# Substitutions in a minibinder against a DUF1830 protein

The target is a DUF1830 domain-containing protein from Synechococcus. Its binding site lies mostly on β-strands, where nonpolar and aromatic side chains sit beside charged ones.

Target sequence: MEYCYHNRSAALVVLRSDQEDFYMEKVAFPFDMVSFNAPAAAKVFVWGYCNGSVEVIDSFIVGESDDCS

Starting 86-residue minibinder: SPLSLERRIREKIKSLIRAVEENKELFRRLRNRNGHTFDVPLDENHTITVKFTFLPGGYLKLTFEVRDKGGNLVARAEGVVDLYAN

Predicted starting complex, target first:
Amino acid sequence: MEYCYHNRSAALVVLRSDQEDFYMEKVAFPFDMVSFNAPAAAKVFVWGYCNGSVEVIDSFIVGESDDCS
Amino acid sequence: SPLSLERRIREKIKSLIRAVEENKELFRRLRNRNGHTFDVPLDENHTITVKFTFLPGGYLKLTFEVRDKGGNLVARAEGVVDLYAN
């Protein structure tokens, strides 16, 4: 099923999931929307570069937020 | 106008390269070392396809292909980022 993520910030981020049934790694440029195919209820982590380090800055479960339309 | 489109392409590509340059640490940590390809909108009538290719020596090659609504290639460019330079 196709989902989307809207990067609402001026910072580049990387979306990652490494569940056994769903491996995904996708770059989201500032202010862009990215789409991806994922199984229901997949968890996606948002990685960013903040204050000199790479860290998880957000996460979401697909289907609990806006879909790409 | 052709100048307006060419300028928008150039400026967008520069901004994409800069975003990578400002976030080298994220790119150093990508698990998939090849095959990252995605579409970034330029405007309502054009899309930029971006491909990342990791090269020996810690370089990231970016290739850009700009297509119109009909799928016609209207521009192509490349950039290289040294992921380990300061």

The binder's first helix lies against target Leu12, Val14, Phe29, Trp47, Tyr49 and Val54. The following loop meets target Arg16, Asp18 and Glu25, and two binder strands cover target Val27 and Phe29. All structures and binding effects here are model predictions, so experiments might show something different. The starting design is our first running best.

## Arg33Leu

Does Arg33Leu favour or disfavour binding to the target?

Prediction: It strongly disfavours binding. Arg33, in the binder's loop, has no steady target contact, yet with leucine the binder cannot be placed reliably. The contacts do not explain this loss.

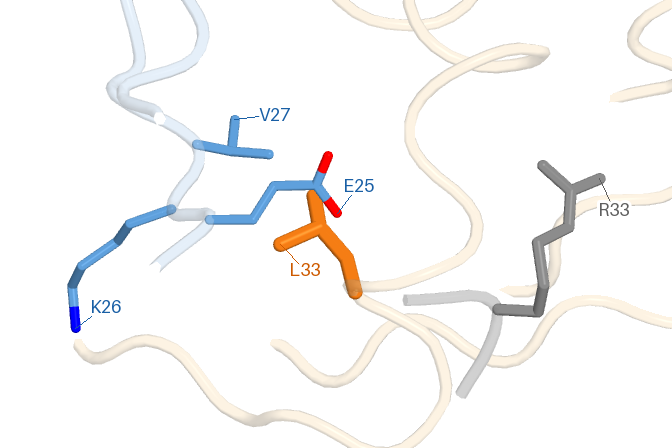
Arg33Leu laid onto the earlier pose, with the old side chain gray, the new one orange, and target Glu25, Lys26 and Val27 blue. Throughout, dashed lines are the polar contacts of just the one model drawn; the text counts only contacts that most of the models share.

## Asn32Gly

What happens to binding when the binder carries Asn32Gly?

Prediction: Binding probably deteriorates. Binder Asn32 makes a backbone hydrogen bond to target Glu25, and the variant has no dependable pose. Glycine can form the same bond, so the cost may come from a more flexible loop.

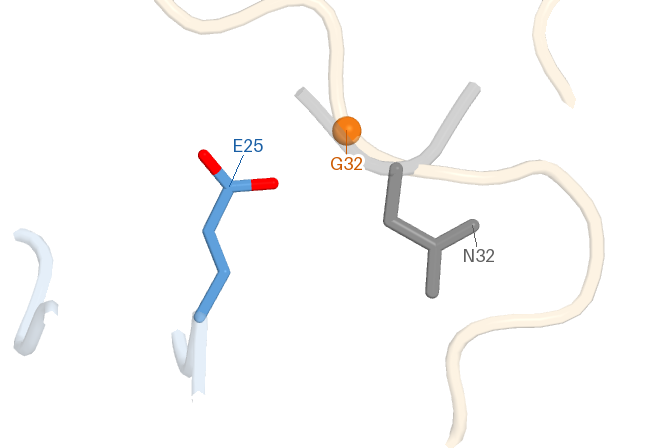
Asn32Gly beside target Glu25.

## Leu26Glu

What happens if we go with Leu26Glu?

Prediction: Binding gets much weaker. From the binder's helix, Leu26 nestles among target Leu12, Val14, Trp47, Gly48, Tyr49 and Val54. With glutamate, no convincing complex emerges, probably because burying a charge in this nonpolar patch is costly.

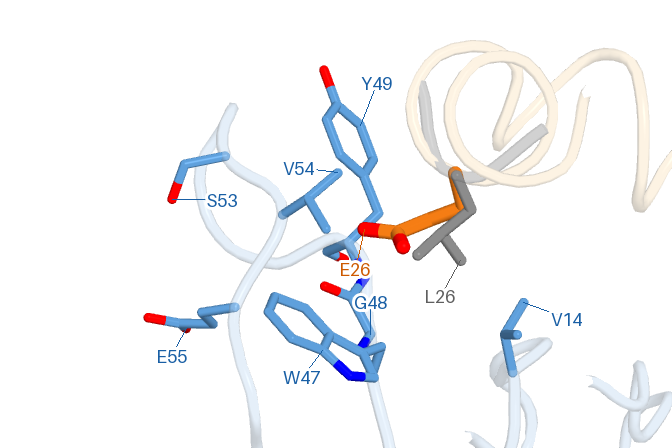
Leu26Glu laid onto the earlier pose, near target Val14, Trp47, Tyr49 and Val54.

## Arg29Met

Where does Arg29Met belong: stronger binder, weaker binder, or no change?

Prediction: No change. At the end of the binder's helix, Arg29 rests on target Val54. Methionine keeps that contact, reaches target Trp47 and makes a backbone hydrogen bond to target Arg16. Other contacts shift, including binder Phe38 leaving target Phe29, which may offset the gains. We keep arginine.

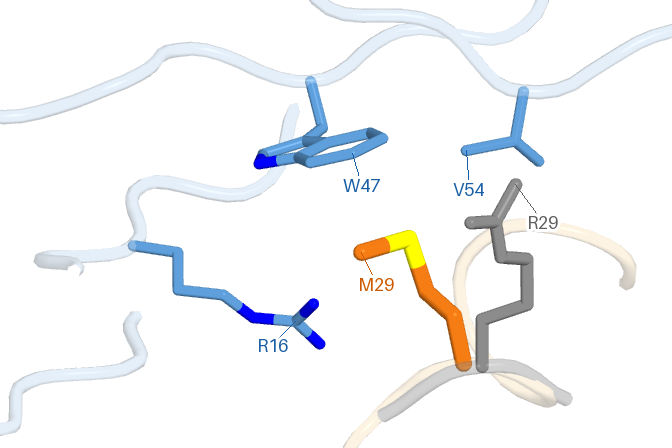
Arg29Met with target Arg16, Trp47 and Val54.

## Leu26Thr

Does Leu26Thr improve binding, or is it a liability?

Prediction: It is a serious liability. Leucine's broad packing again gives way to an uncertain pose. Threonine is uncharged, so charge cannot be the whole story: both replacements suggest that the patch around target Trp47 needs a sizeable nonpolar partner.

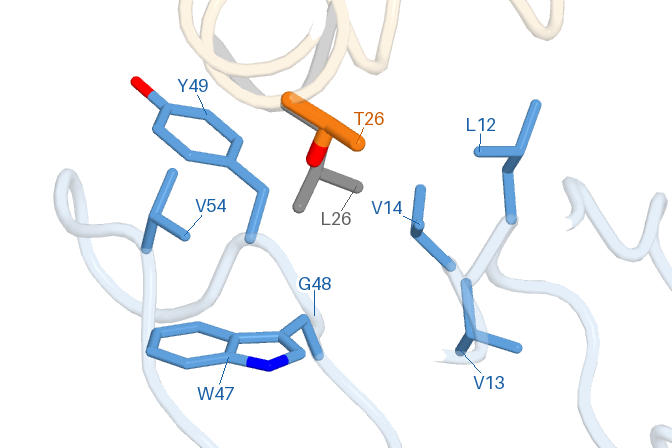
Leu26Thr laid onto the earlier pose, near target Leu12, Val14, Trp47 and Tyr49.

## Glu25Pro

Would Glu25Pro hurt the binder's grip on the target?

Prediction: No, it would greatly improve it. The binder's own Glu25, in its helix, touches target Tyr49 and Val54. Proline keeps only Tyr49, and binder Leu26 loses target Leu12, so added contacts are not the reason. Proline may suit the aromatic ring better than a carboxylate does, or it may stiffen the local backbone. This variant becomes the running best.

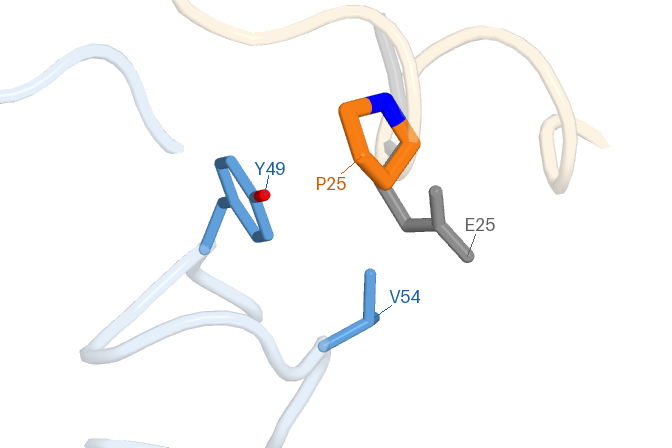
Binder Glu25Pro with target Tyr49 and Val54.

## Asn23Leu

With Pro25 in place, does Asn23Leu favour or disfavour binding?

Prediction: It heavily disfavours binding. Asn23, in the binder's helix, lies against target Leu12. Leucine looks like a natural partner, yet it leaves the binder without a trustworthy pose. Perhaps asparagine supports the local backbone shape in a way leucine cannot.

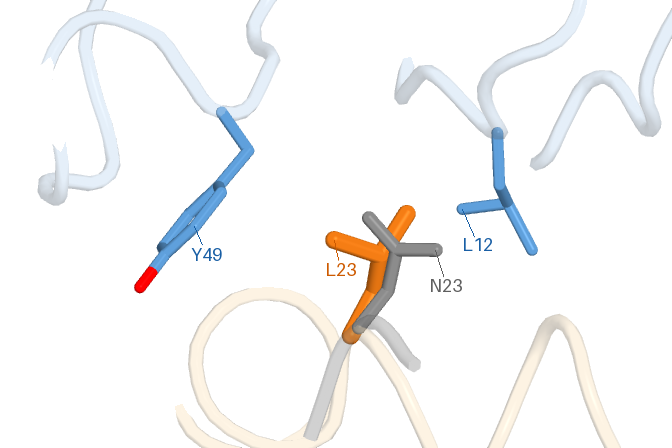
Asn23Leu near target Leu12 and Tyr49.

## Leu30Phe

How does binding respond when the binder carries Leu30Phe?

Prediction: It probably deteriorates. Leu30, in the binder's loop, contacts target Val14 and Glu25, and phenylalanine adds target Arg16 and Trp47. However, binder Arg31 loses its salt bridge to target Asp18 and its backbone hydrogen bond to target Glu25. The ring may gain its packing by displacing the loop.

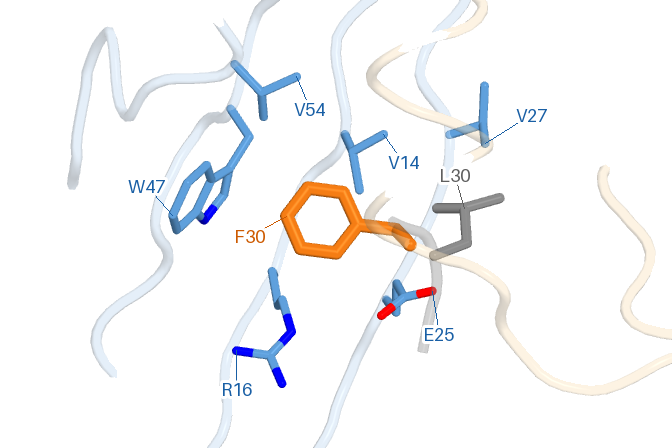
Leu30Phe among target Val14, Arg16, Glu25 and Trp47.

## Asn32Gly

What if we go with Asn32Gly now that the binder has Pro25?

Prediction: Binding gets weaker. The backbone hydrogen bond to target Glu25 dwindles to a glancing contact, and binder Phe38 trades target Phe29 for Lys26. A looser loop is again a plausible cause.

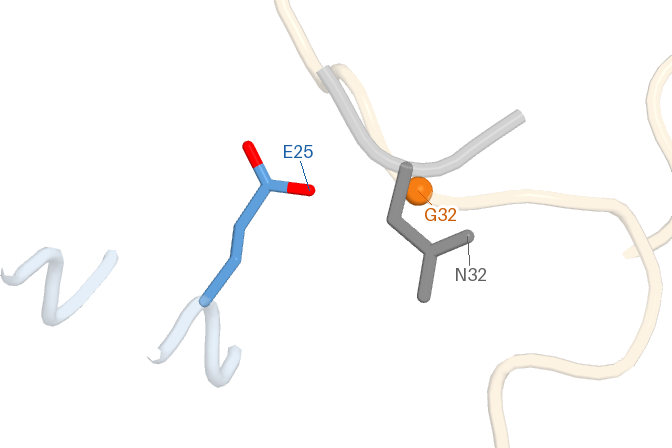
Asn32Gly next to target Glu25.

## Arg33Leu

On the same running best, does Arg33Leu give a stronger binder, a weaker binder, or no change?

Prediction: A much weaker binder. Arginine still has no lasting partner on the target, and leucine again leaves the pose unresolved. The effect may be indirect, through the shape of the binder's loop.

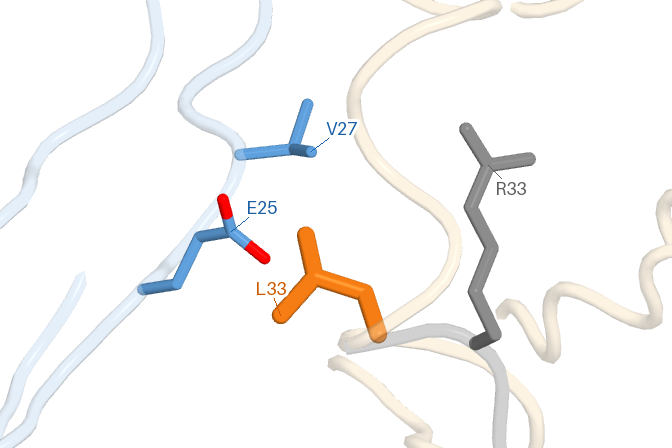
Arg33Leu laid onto the earlier pose, near target Glu25 and Val27.

## Leu30Met

Is Leu30Met an improvement or a liability?

Prediction: Neither; it is neutral. Methionine stays against target Glu25 and exchanges target Val14 for Val27. Binder Ala19 and Leu26 gain target Leu12, while binder His36 loses its hydrogen bond to target Glu25. A flexible chain seems easier to accommodate here than a rigid ring. The running best keeps leucine.

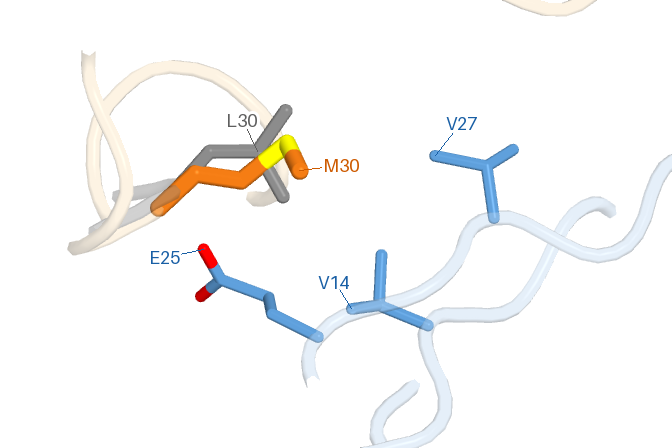
Leu30Met with target Val14, Glu25 and Val27.

## Phe38Thr

Would the Phe38Thr variant loosen the binder's hold?

Prediction: No, it would improve it. Phe38, on the binder's first strand, covers target Val27 and Phe29. Threonine keeps both contacts and adds a hydrogen bond to the backbone of Val27. Binder His36 switches its hydrogen bond from target Glu25 to the Val27 backbone too, and binder Thr37 gains a backbone hydrogen bond to target Lys26.

The smaller, strand-favouring residue probably lets this stretch settle against the target's strand. The running best now carries Glu25Pro + Phe38Thr.

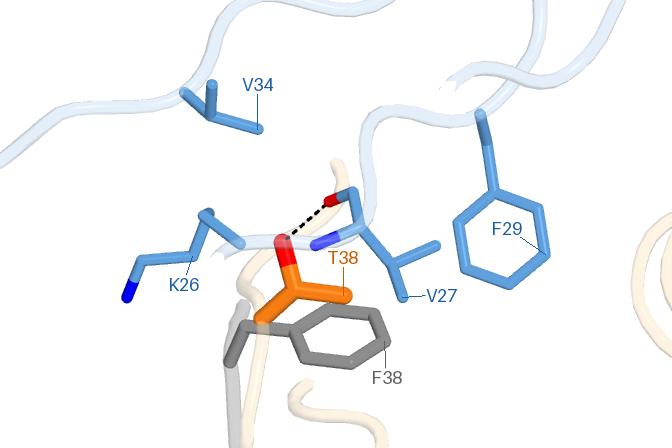
Phe38Thr with target Lys26, Val27, Phe29 and Val34.

## Asn32Gly

Does Asn32Gly favour or disfavour binding once the binder has Thr38?

Prediction: It does neither. The backbone hydrogen bond from this position to target Glu25 disappears, while binder Arg29 and Leu30 reach target Trp47. The bonds around binder Thr38 may make Asn32 less important than before. With nothing gained, asparagine stays.

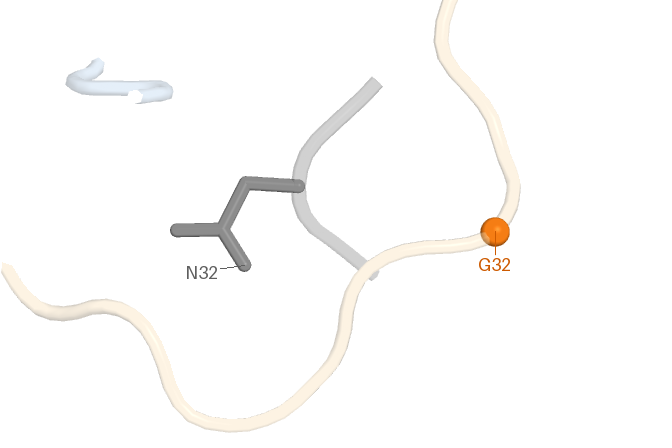
Asn32Gly, with the old binder laid onto the new pose.

## Arg33Leu

What happens to binding when this running best carries Arg33Leu?

Prediction: Binding probably deteriorates. Unlike arginine, leucine engages the target, touching Val14, Glu25 and Val27 and making a backbone hydrogen bond to Glu25. Meanwhile binder Leu30 leaves target Glu25, and binder Arg31 leaves target Arg16. Leucine may draw the loop into a less favourable arrangement, despite the contacts it adds.

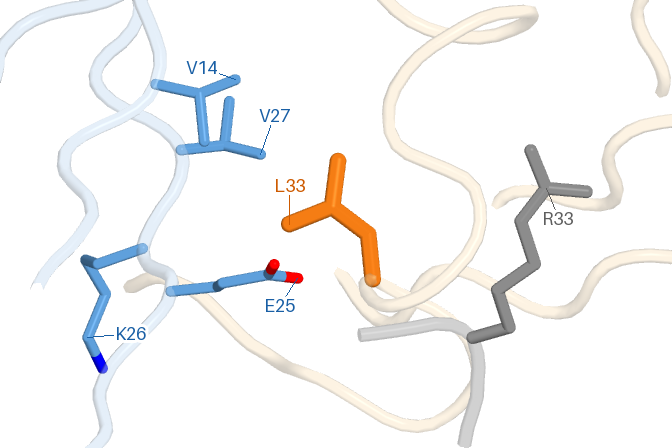
Arg33Leu near target Val14, Glu25 and Val27, with the old binder laid onto the new pose.

## Arg29Trp

And what happens if we go with Arg29Trp?

Prediction: Binding is roughly unchanged. Tryptophan keeps arginine's contact with target Val54 and spreads onto target Val14, Arg16 and Trp47. The contacts do not show why this extra packing earns nothing, and the substitution is not carried forward.

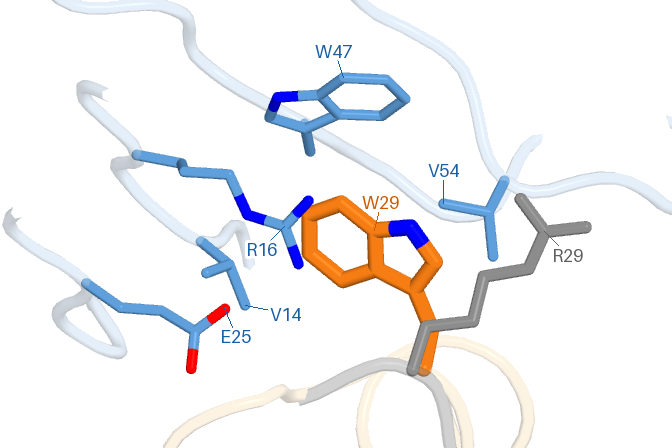
Arg29Trp with target Val14, Arg16, Trp47 and Val54.

## Arg29Pro

Which bin takes Arg29Pro: stronger binder, weaker binder, or no change?

Prediction: Weaker binder. Proline gives up target Val54 without finding another steady partner, and binder Leu30 loses target Val14. It lacks both the reach and the backbone NH of arginine, methionine and tryptophan, so it may distort the end of the helix.

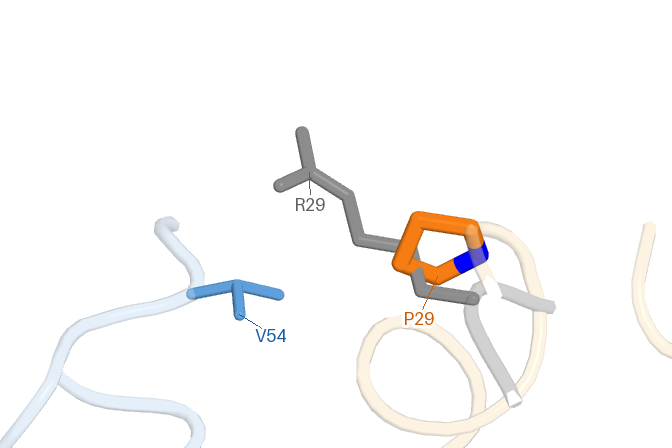
Arg29Pro beside target Val54.

## Leu16Ser

Does Leu16Ser help binding, or is it a liability?

Prediction: Neither; it is neutral. At this position in the binder's helix, serine touches target Phe29 as leucine does, and binder Ala19 gains target Leu12. Other binder residues also cover Phe29, which may make leucine's bulk dispensable. The running best is unchanged.

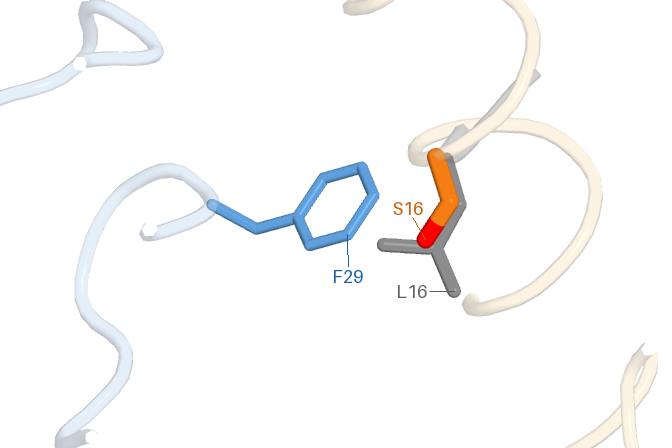
Leu16Ser beside target Phe29.

## Arg29Met

Would Arg29Met hurt the grip of a binder that has Pro25 and Thr38?

Prediction: No, binding should hold steady. Methionine trades target Val54 for Val14 and Trp47 and makes a backbone hydrogen bond to target Arg16. Binder Arg31 and Thr38 lose packing against target Arg16 and Val27, respectively. The changes appear to balance, and arginine stays.

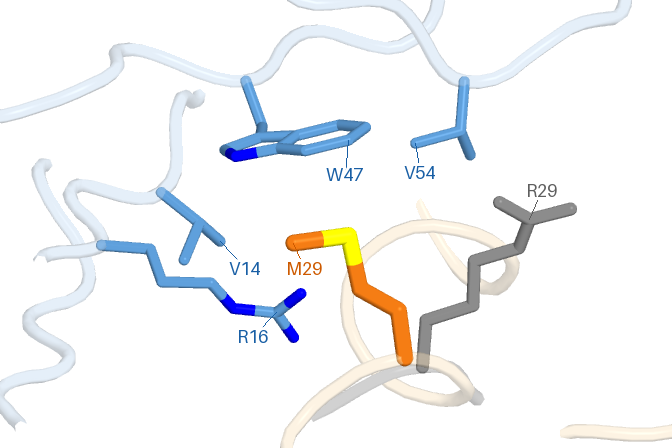
Arg29Met with target Val14, Arg16, Trp47 and Val54.

## Arg31Gly

Does Arg31Gly favour or disfavour binding?

Prediction: It does neither. In the binder's loop, Arg31 lies against target Arg16 and Tyr23, forms a salt bridge with target Asp18 and makes a backbone hydrogen bond to target Glu25. Glycine keeps none of these. Exposed salt bridges are often worth little, and relief of repulsion from Arg16 may repay the loss. The substitution is not kept.

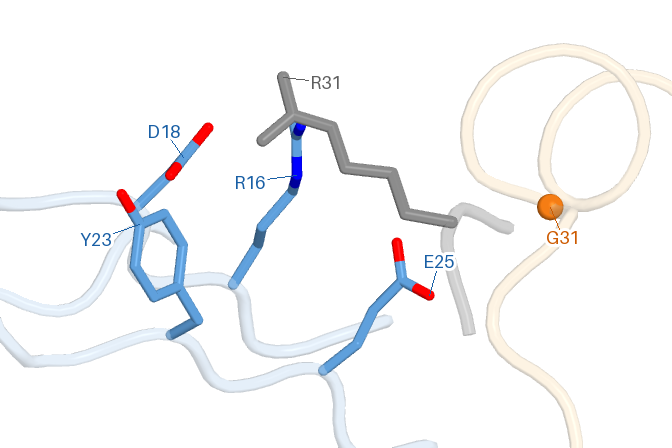
Arg31Gly with target Arg16, Asp18, Tyr23 and Glu25.

## What does this target want from a binder?

The best design overall carries Glu25Pro + Phe38Thr. It has a confidently modelled interface and is predicted to bind far better than the start.

Final sequence: SPLSLERRIREKIKSLIRAVEENKPLFRRLRNRNGHTTDVPLDENHTITVKFTFLPGGYLKLTFEVRDKGGNLVARAEGVVDLYAN

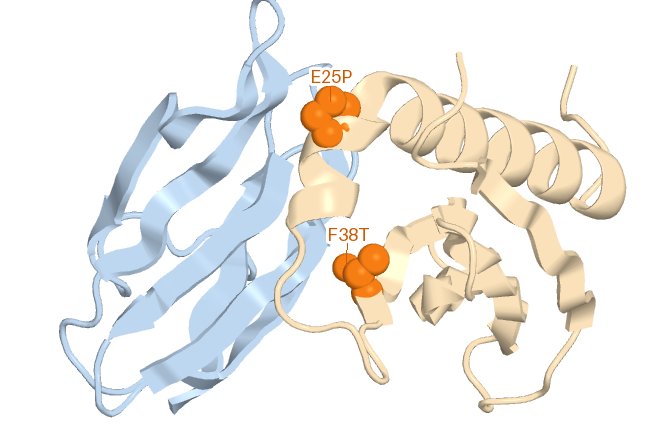
The final complex, with the target pale blue, the binder pale orange, and binder Pro25 and Thr38 as orange spheres.

The predictions favour a nonpolar anchor, binder Leu26, against target Val14, Trp47, Tyr49 and Val54, with proline preferred to glutamate beside it at position 25. They also favour threonine at binder position 38, where it and its neighbours hydrogen-bond along target Lys26 and Val27. Between these regions, binder position 30 suits leucine or methionine better than phenylalanine.

On the binder, the predictions argue against a charged or small polar residue at 26, proline at 29, and leucine in place of the polar Asn23 or Arg33. Glycine at 32 is tolerated only with Thr38 present. There is more freedom elsewhere: position 29 accepts several long side chains, 16 accepts serine and 31 accepts glycine, each with little change in expected binding.